Antibody variants against a bacterial transcriptional accessory protein

A methionine, its greasy side chain set among charged neighbours, marked the site studied on this bacterial transcriptional accessory protein. It began a loop that continued through proline, glycine, glutamine and glutamate. All structures and changes in binding described here came from computation, and none was measured.

Target: MNEKNQPQPQNLKVEVPNEEGFIKYSNFVIVSHSPEELVIDFARIMPGQEGAKVVSRIVMTPKNAKMFMKALENNIENFEKKFGDIALPDNVGFNTPGGVIQ

Starting antibody Fv, numbered sequentially along each chain: VH: QITLKESGPTLVKPTQTLTLTCTVSGFSLTDHAVNWIRQPPGKALEWLGVIYSSGGTDYNAAFMSRLTITKDNSKNQVVLTMNNMDPVDTATYYCARLFFDSDDDDEAYWGQGTLVTVSS VL: DIQMTQSPSSLSASVGDRVTITCKASQDVYEFLAWYQQKPGKAPKLLIYDADDRATGVPDRFSGSGYGTDFTFTISSLQPEDIATYFCQQYFDLPYTFGQGTKLEIK

Predicted complex (target, then binder):
């Protein structure tokens, strides 16, 4: 069972669908969890209207979500090296259960 | 039944201030935003602004120097005030509740509109 | 401001014809695009929202398609009661902006 269960990855081929509507715009994120999974709701605050629309929901294992967090942090650091520091408002609700990040 | 109805003067002289009232029924102004939109004769609709349930506002930059939107939640009234009217402001003025939660099965509600003519 | 360019400006067709109207946004509005019908002397009536979703009570002959900048509105089989002006609206960003309209006449 275990003599050869690790593929030798060389080039992971990633296909991006080209269908209309695959690309989403989000300006608002809600993160929640259970012991087995994290749920990331990417939403848009609708100008001129009340409320927000979830445009994509992604579910990850806790391990995958932690790896995503680190990958995002690294990419943002590289962005800031190239384009300058990103200023954040002081009142971002990072610790709210079902939290709102804007 | 959700309705909106615009009321106010139909004839205004240049430089005067226009005041229009939108009276709503079937929903609460504490729950929904209300927009003002106008349509000059034979032309496209122009969005003027919105008042949110909170009382916050957003205005079209082209009009914001002379435009104010207010409301009275208890009277179910939204009020448009536009200063320094000019003949180019001749239009049908609408109030509208645009796009809503799909739980109600109704997405947009417009008033019937009121024609405002600006002339000497 | 996001400019909405609609074509054609007017259109004459027969009962039973397929009618197609296009709307182009000057920048990406994703799915946040609506289609309205407006009859003379009446307020606009929402037909399509989110580019391709029919509003409640709207007949199946009305449909929308597109995403991003290029949108199409279709009447699959024109009926006599469909005489009106049709226009698009983007609601991705403020100010909301509208197409100039397509006046549809029945021949």
């Amino acid at each position: 069972m275990n003599e050869k269960n690790q593929p030798q990855p060389q080039n992971l081929k990633v296909e991006v669908p080209n269908e209309e509507g695959f690309i989403k715009y989000s300006n608002f994120v809600i993160v929640s969890h259970s012991p087995e999974e994290l749920v990331i709701d990417f939403a848009r605050i609708m100008p001129g209207q009340e409320g927000a629309k979830v445009v994509s929901r992604i579910v990850m294992t806790p391990k995958n979500a932690k790896m995503f967090m680190k990958a995002l942090e690294n990419n943002i650091e590289n962005f800031e090296k190239k384009f300058g520091d990103i200023a954040l408002p002081d009142n971002v609700g990072f610790n709210t259960p079902g939290g709102v990040i804007q | 039944q959700i309705t909106l109805k615009e009321s106010g003067p139909t004839l205004v002289k240049p430089t005067q201030t226009l005041t229009l009232t939108c009276t709503v029924s079937g929903f609460s102004l504490t729950d929904h935003a209300v927009n003002w939109i106008r349509q000059p004769p034979g032309k496209a609709l122009e969005w003027l602004g919105v008042i949110y349930s909170s009382g916050g506002t957003d205005y079209n930059a082209a009009f914001m120097s002379r435009l104010t939107i207010t409301k009275d939640n208890s009277k179910n009234q939204v009020v448009l005030t536009m200063n320094n009217m000019d003949p180019v402001d001749t239009a049908t003025y609408y109030c509208a509740r645009l796009f809503f939660d799909s739980d109600d099965d109704d997405e947009a509600y417009w008033g019937q509109g009121t024609l405002v003519t600006v002339s000497s | 401001d996001i400019q909405m360019t609609q074509s054609p400006s007017s259109l004459s067709a027969s009962v039973g014809d397929r009618v197609t109207i296009t709307c182009k946004a000057s920048q990406d509005v994703y799915e946040f695009l609506a289609w309205y019908q407006q009859k003379p002397g009446k307020a606009p009536k929402l037909l399509i929202y989110d580019a391709d979703d029919r509003a409640t009570g709207v007949p199946d002959r009305f449909s929308g398609s597109g995403y991003g900048t290029d949108f199409t509105f279709t009447i699959s089989s024109l009926q006599p009661e469909d005489i009106a002006t049709y226009f698009c609206q983007q609601y991705f960003d403020l100010p909301y902006t509208f197409g100039q309209g397509t006046k549809l006449e029945i021949k």

The heavy chain met target Gly48, Gln49 and Glu50. The light chain covered target Met46 and Pro47, the strand residues Arg44 and Lys53, and a second loop from Glu20 to Tyr25. Each design was compared with its parent, the best design up to that point.

Heavy-chain p.Ser54Asp was expected to be a far weaker binder. This CDR-H2 serine had no steady target contact, and the variant could not be placed reliably. Its neighbour Ser53 hydrogen-bonded to target Glu50, so the added negative charge may have repelled that glutamate.

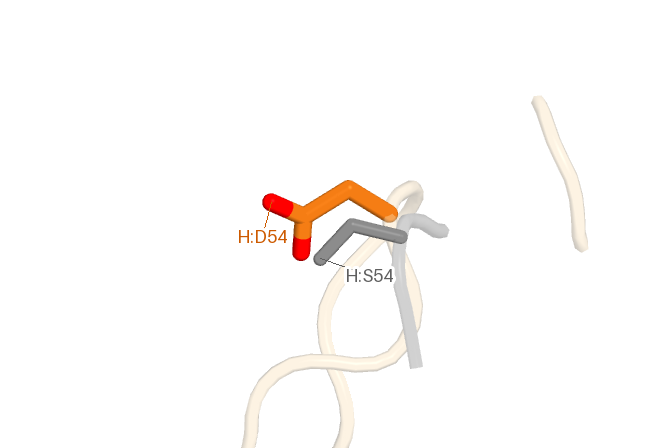
Heavy-chain p.Ser54Asp on the parent's pose, old side chain gray and new orange, with no target residue (blue in close-ups) near enough to draw. Only one of the repeated predictions is pictured each time, with dashes for its possible hydrogen bonds; some don't hold up in repeat predictions, and the text doesn't count them.

Heavy-chain p.Phe100Gln + light-chain p.Asp50Ser was expected to hurt greatly. The CDR-H3 phenylalanine had grazed target Gln49, while the CDR-L2 aspartate had formed a salt bridge with target Lys53. Serine could not supply that charge, but no dependable pose emerged, and either edit could have been responsible.

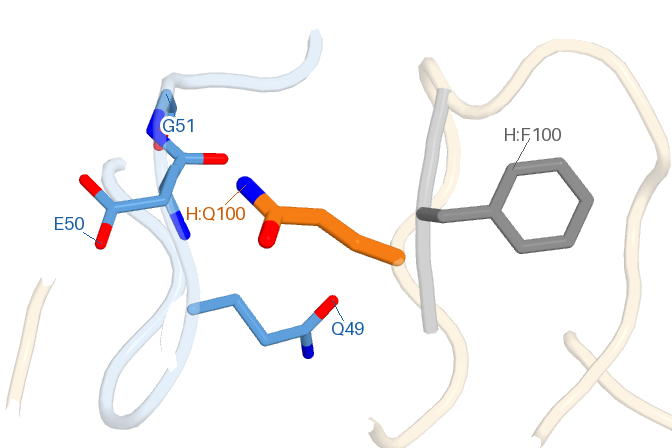
Heavy-chain p.Phe100Gln on the parent's pose, with target Gln49, Glu50 and Gly51.

Light-chain p.Tyr30Met + p.Phe92His was expected to bind much more weakly. Tyr30 in CDR-L1 had rested against target Lys24 and Tyr25, and Phe92 in CDR-L3 against target Tyr25 and Arg44. The new contacts were uncertain, though replacing both rings plausibly loosened the fit around Tyr25.

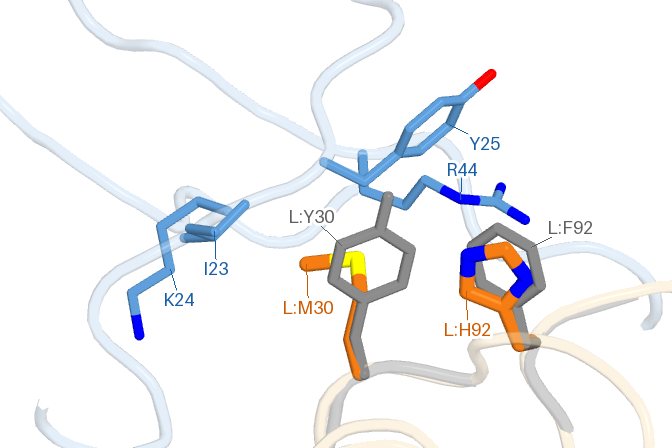
Light-chain p.Tyr30Met + p.Phe92His on the parent's pose, with target Ile23, Lys24, Tyr25 and Arg44.

For heavy-chain p.Phe100His, a far weaker binder was expected. The smaller, more polar ring left the complex without a reliable pose. Phenylalanine's faint touch on target Gln49 did not explain so large a loss.

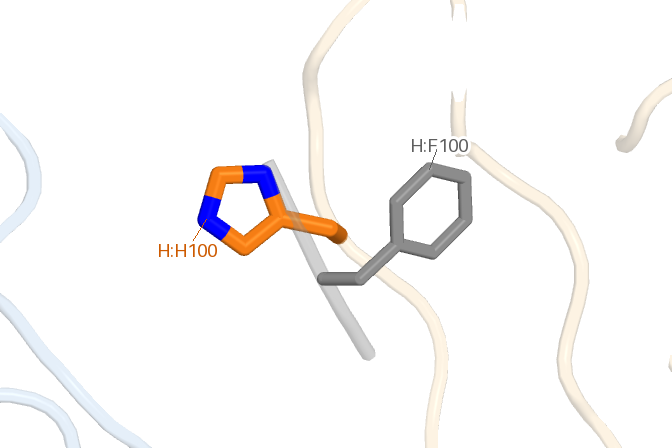
Heavy-chain p.Phe100His on the parent's pose, with no target residue near enough to draw.

Heavy-chain p.Tyr52Phe was expected to hurt badly. This CDR-H2 tyrosine had lain against target Gly48 and hydrogen-bonded to its backbone, which glycine leaves accessible. The variant's placement was uncertain, and a ring stripped of its hydroxyl seemed a poor match for that polar backbone.

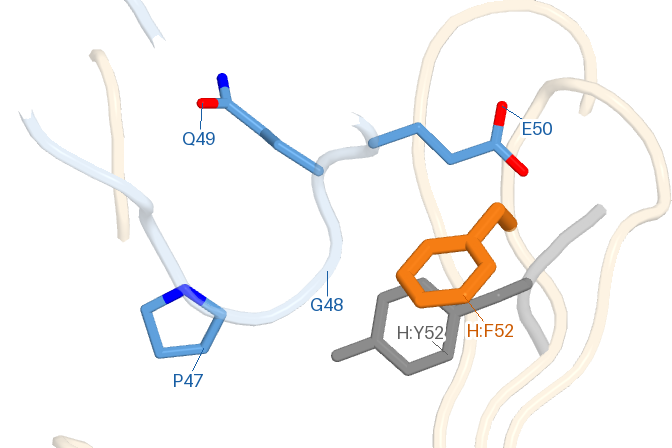
Heavy-chain p.Tyr52Phe, with target Pro47, Gly48, Gln49 and Glu50.

Light-chain p.Tyr91Phe was expected to give a much weaker binder. The CDR-L3 tyrosine had packed against target Met46, and the variant had no trustworthy pose. Since phenylalanine kept the ring, that contact did not account for the result.

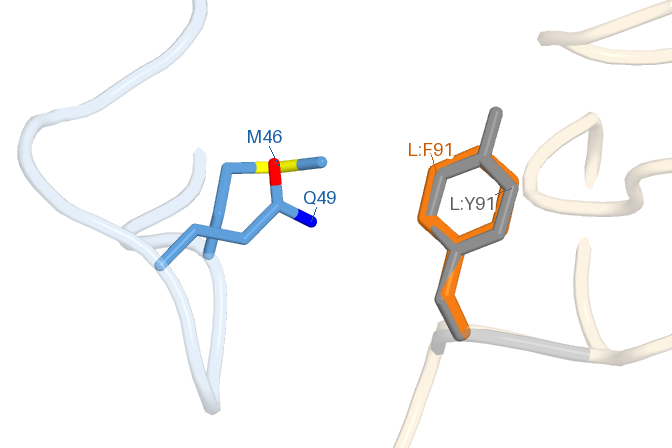
Light-chain p.Tyr91Phe on the parent's pose, with target Met46 and Gln49.

With light-chain p.Phe32Arg + p.Leu94Lys, binding was expected to weaken sharply. Phe32 in CDR-L1 had covered target Arg44 and Met46, and Leu94 in CDR-L3 had met target Pro47. Neither replacement could be located with confidence. Two positive charges probably suited neither the nonpolar contacts nor the nearby target arginine.

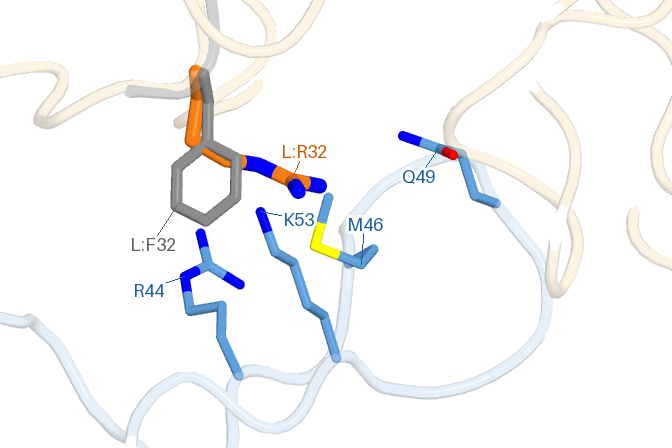
Light-chain p.Phe32Arg on the parent's pose, with target Arg44, Met46, Gln49 and Lys53.

Heavy-chain p.Ala33Ile was expected to leave binding about the same. The CDR-H1 alanine had touched target Glu50 and bonded to it through its own backbone. Isoleucine kept only the packing, while heavy-chain Tyr52 gained contact with Glu50, perhaps in compensation. The edit was not kept.

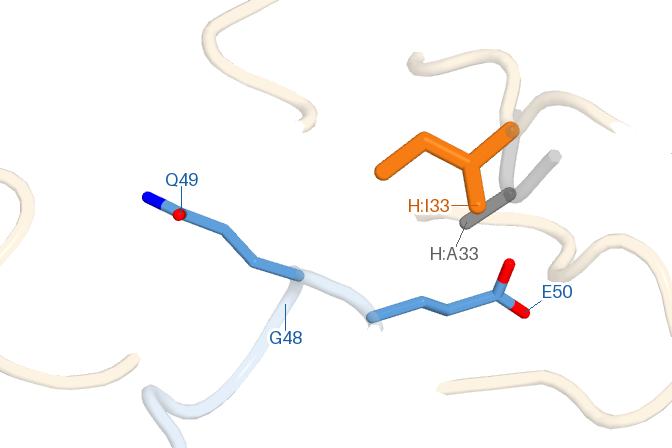
Heavy-chain p.Ala33Ile, with target Gly48, Gln49 and Glu50.

Light-chain p.Tyr30Leu was expected to hurt severely. Tyrosine's packing against target Lys24 and Tyr25 gave way to an unresolved pose. This single edit suggested that a hydrophobic side chain was not enough, and that the flat ring or its hydroxyl mattered.

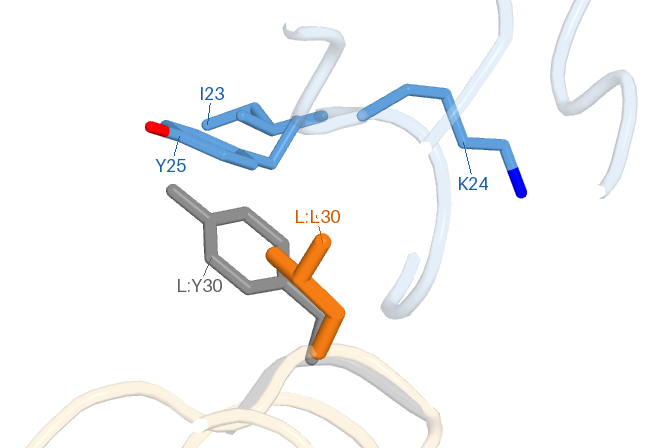
Light-chain p.Tyr30Leu on the parent's pose, with target Ile23, Lys24 and Tyr25.

Heavy-chain p.Tyr52Ile + p.Phe99Asp was expected to be a stronger binder, and it replaced the starting design as parent. Ile52 gave up the bond to target Gly48 and only brushed Glu50, and Asp99 in CDR-H3 skimmed target Gln49, where phenylalanine had packed. Elsewhere, the backbone of heavy-chain Leu98 gained a hydrogen bond to Gln49, and light-chain Glu31 reached target Lys24 and the Tyr25 backbone. The benefit may have come from this resettling, with neither edit separately credited.

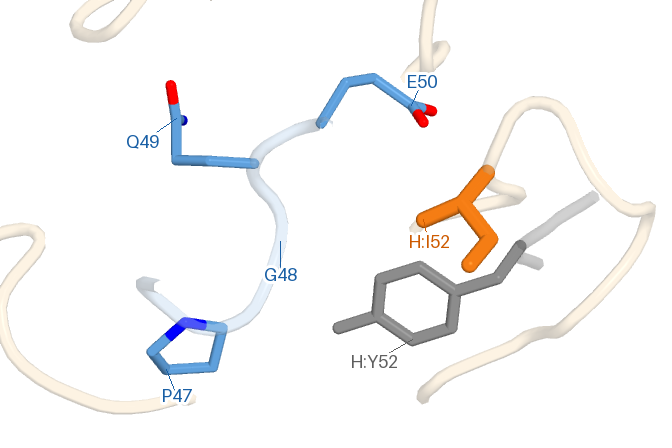
Heavy-chain p.Tyr52Ile, with target Pro47, Gly48, Gln49 and Glu50.

Heavy-chain p.Val50Ile + light-chain p.Tyr30Leu was expected to bind far more weakly. The CDR-H2 valine had scarcely reached target Gly48, whereas the tyrosine had leaned on target Tyr25. No reliable pose remained. The leucine, already harmful alone, was the likelier cause.

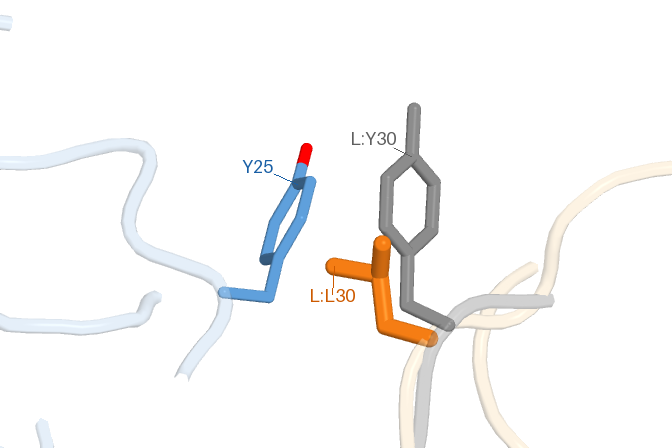
Light-chain p.Tyr30Leu on the parent's pose, with target Tyr25.

Light-chain p.Tyr30Val + p.Tyr96Ser was expected to hurt a great deal. Tyr30 had contacted target Tyr25, and Tyr96 in CDR-L3 had hydrogen-bonded to target Gln49 and the Pro47 backbone. The variant's pose was doubtful, but both replacements were probably too short to preserve those contacts.

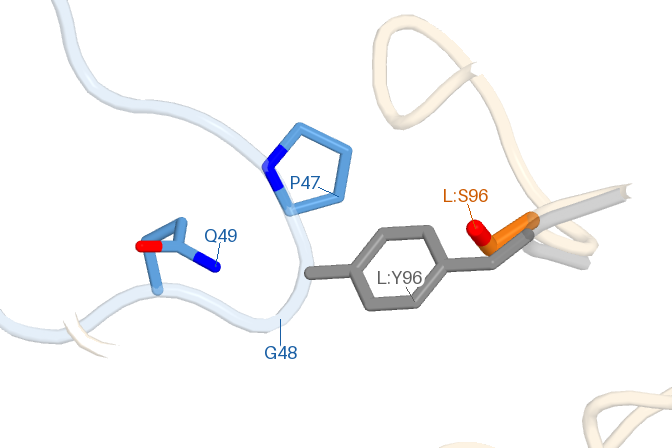
Light-chain p.Tyr96Ser on the parent's pose, with target Pro47, Gly48 and Gln49.

From heavy-chain p.Ala33Met + light-chain p.Asp52Thr, a much weaker binder was expected. Methionine spread across target Gly48, Gln49 and Glu50 but lost alanine's backbone bond to Glu50. In CDR-L2, threonine stayed against target Glu20, removing a pairing of like charges along with a bond to the target Gly21 backbone. Heavy-chain Phe100 and light-chain Tyr96 gained hydrogen bonds, while heavy-chain Asp101 lost its packing against target Lys53. The long methionine may have displaced the target loop, although the edits were not separated.

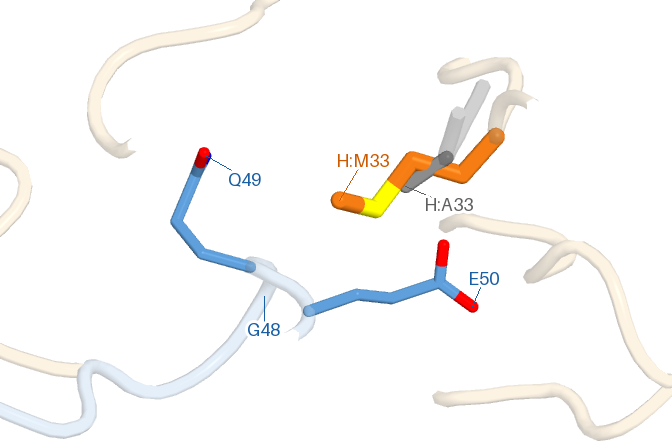
Heavy-chain p.Ala33Met, with target Gly48, Gln49 and Glu50.

Light-chain p.Phe32Ile was expected to help, and it was carried forward. Isoleucine met target Tyr25, Arg44 and Met46, just as phenylalanine had, while light-chain Glu31 stopped packing against Tyr25. These contacts did not explain the gain. Perhaps a compact hydrophobic side chain fitted more easily among those bulky partners.

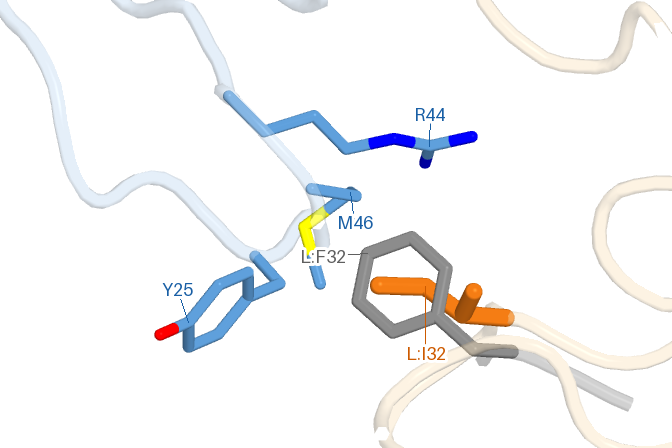
Light-chain p.Phe32Ile, with target Tyr25, Arg44 and Met46.

Heavy-chain p.Asp99Met + light-chain p.Phe92Tyr was expected to be a weaker binder. Tyrosine retained phenylalanine's contacts with target Tyr25 and Met46, but methionine lost aspartate's slight touch on target Gln49. Heavy-chain Asp101 also lost its salt bridge to target Arg44 and its hold on Gln49. This suggested a disturbed CDR-H3, which either edit might have caused.

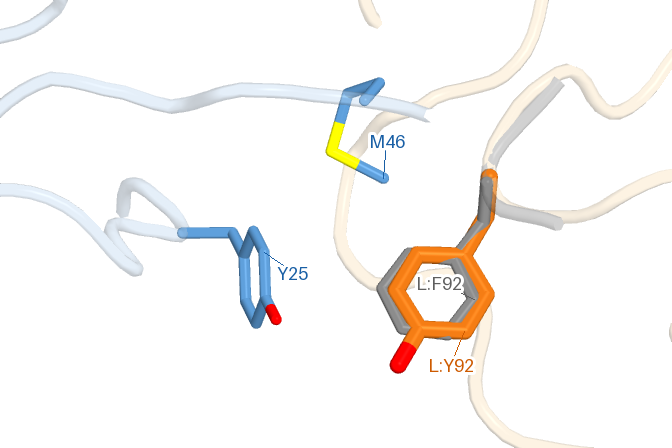
Light-chain p.Phe92Tyr, with target Tyr25 and Met46.

Heavy-chain p.Ala33Val was expected to make little difference, and the parent stayed. Like isoleucine, valine sat against target Glu50 without alanine's backbone bond. Branched side chains seemed tolerable here but offered no advantage.

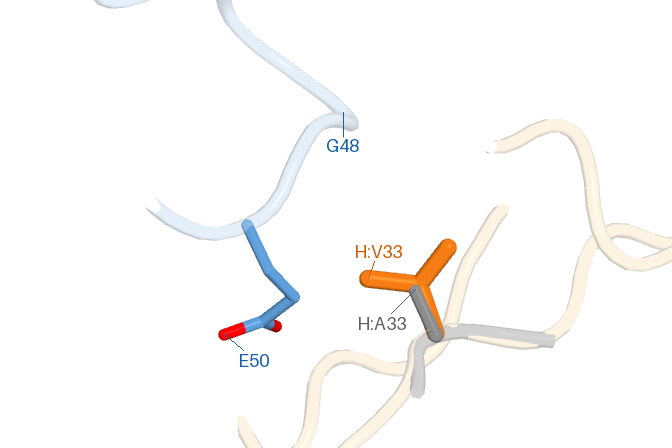
Heavy-chain p.Ala33Val, with target Gly48 and Glu50.

Heavy-chain p.Ile52Tyr + heavy-chain p.Asp106Pro + light-chain p.Asp52Thr was expected to be a stronger binder, and all three edits were kept. Where isoleucine had grazed target Glu50, tyrosine packed against Gly48 and Glu50 and restored the bond to the Gly48 backbone. Light-chain Leu94 and Tyr96 also gained contacts with that glycine. Proline in CDR-H3 surrendered a salt bridge to target Lys53, and threonine removed the negative charge beside target Glu20, along with the Gly21 bond. A closer grip on the loop and less repulsion may have outweighed the losses, but no edit was isolated.

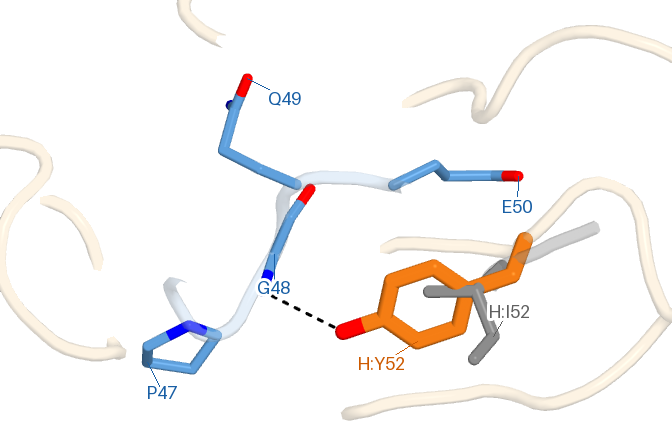
Heavy-chain p.Ile52Tyr, with target Pro47, Gly48, Gln49 and Glu50.

That design was the best overall and was expected to bind far more strongly than the start. Its net edits were heavy-chain p.Phe99Asp + p.Asp106Pro and light-chain p.Phe32Ile + p.Asp52Thr.

Final design: VH: QITLKESGPTLVKPTQTLTLTCTVSGFSLTDHAVNWIRQPPGKALEWLGVIYSSGGTDYNAAFMSRLTITKDNSKNQVVLTMNNMDPVDTATYYCARLDFDSDDDPEAYWGQGTLVTVSS VL: DIQMTQSPSSLSASVGDRVTITCKASQDVYEILAWYQQKPGKAPKLLIYDATDRATGVPDRFSGSGYGTDFTFTISSLQPEDIATYFCQQYFDLPYTFGQGTKLEIK

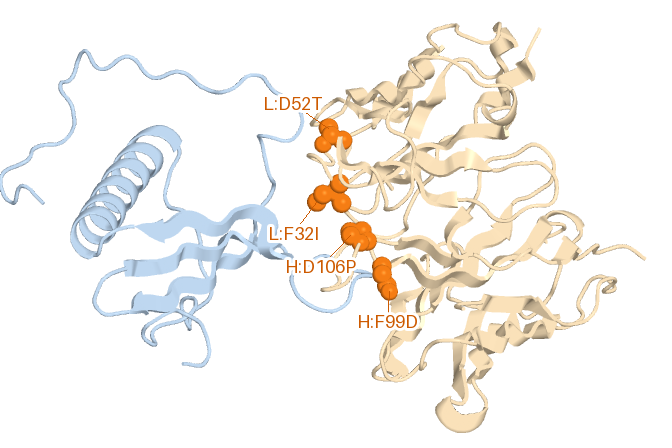
The final complex, with the target pale blue, the binder pale orange and side chains that differ from the start as orange spheres.

The predictions favored a binder that held the target loop from Pro47 to Glu50 with hydrogen bonds. In the confidently modelled final interface, heavy-chain Tyr52 and light-chain Tyr96 bonded to the Gly48 backbone, heavy-chain Ala33 and Ser53 held Glu50, and the backbones of heavy-chain Leu98, Phe100 and Asp101 held Gln49. Around target Tyr25 and Met46, they favored light-chain rings at 30 and 92, tyrosine at 91 and isoleucine at 32. Acidic side chains at light-chain 31 and 50 and heavy-chain 101 met target Arg44 and Lys53, while neutral light-chain Thr52 faced target Glu20.

The predictions argued against phenylalanine at heavy-chain 52 or light-chain 91, leucine at light-chain 30, histidine at heavy-chain 100 and aspartate at heavy-chain 54. Less certainly, because these came in paired edits, they also disfavored methionine at heavy-chain 33 and positive charges at light-chain 32 and 94.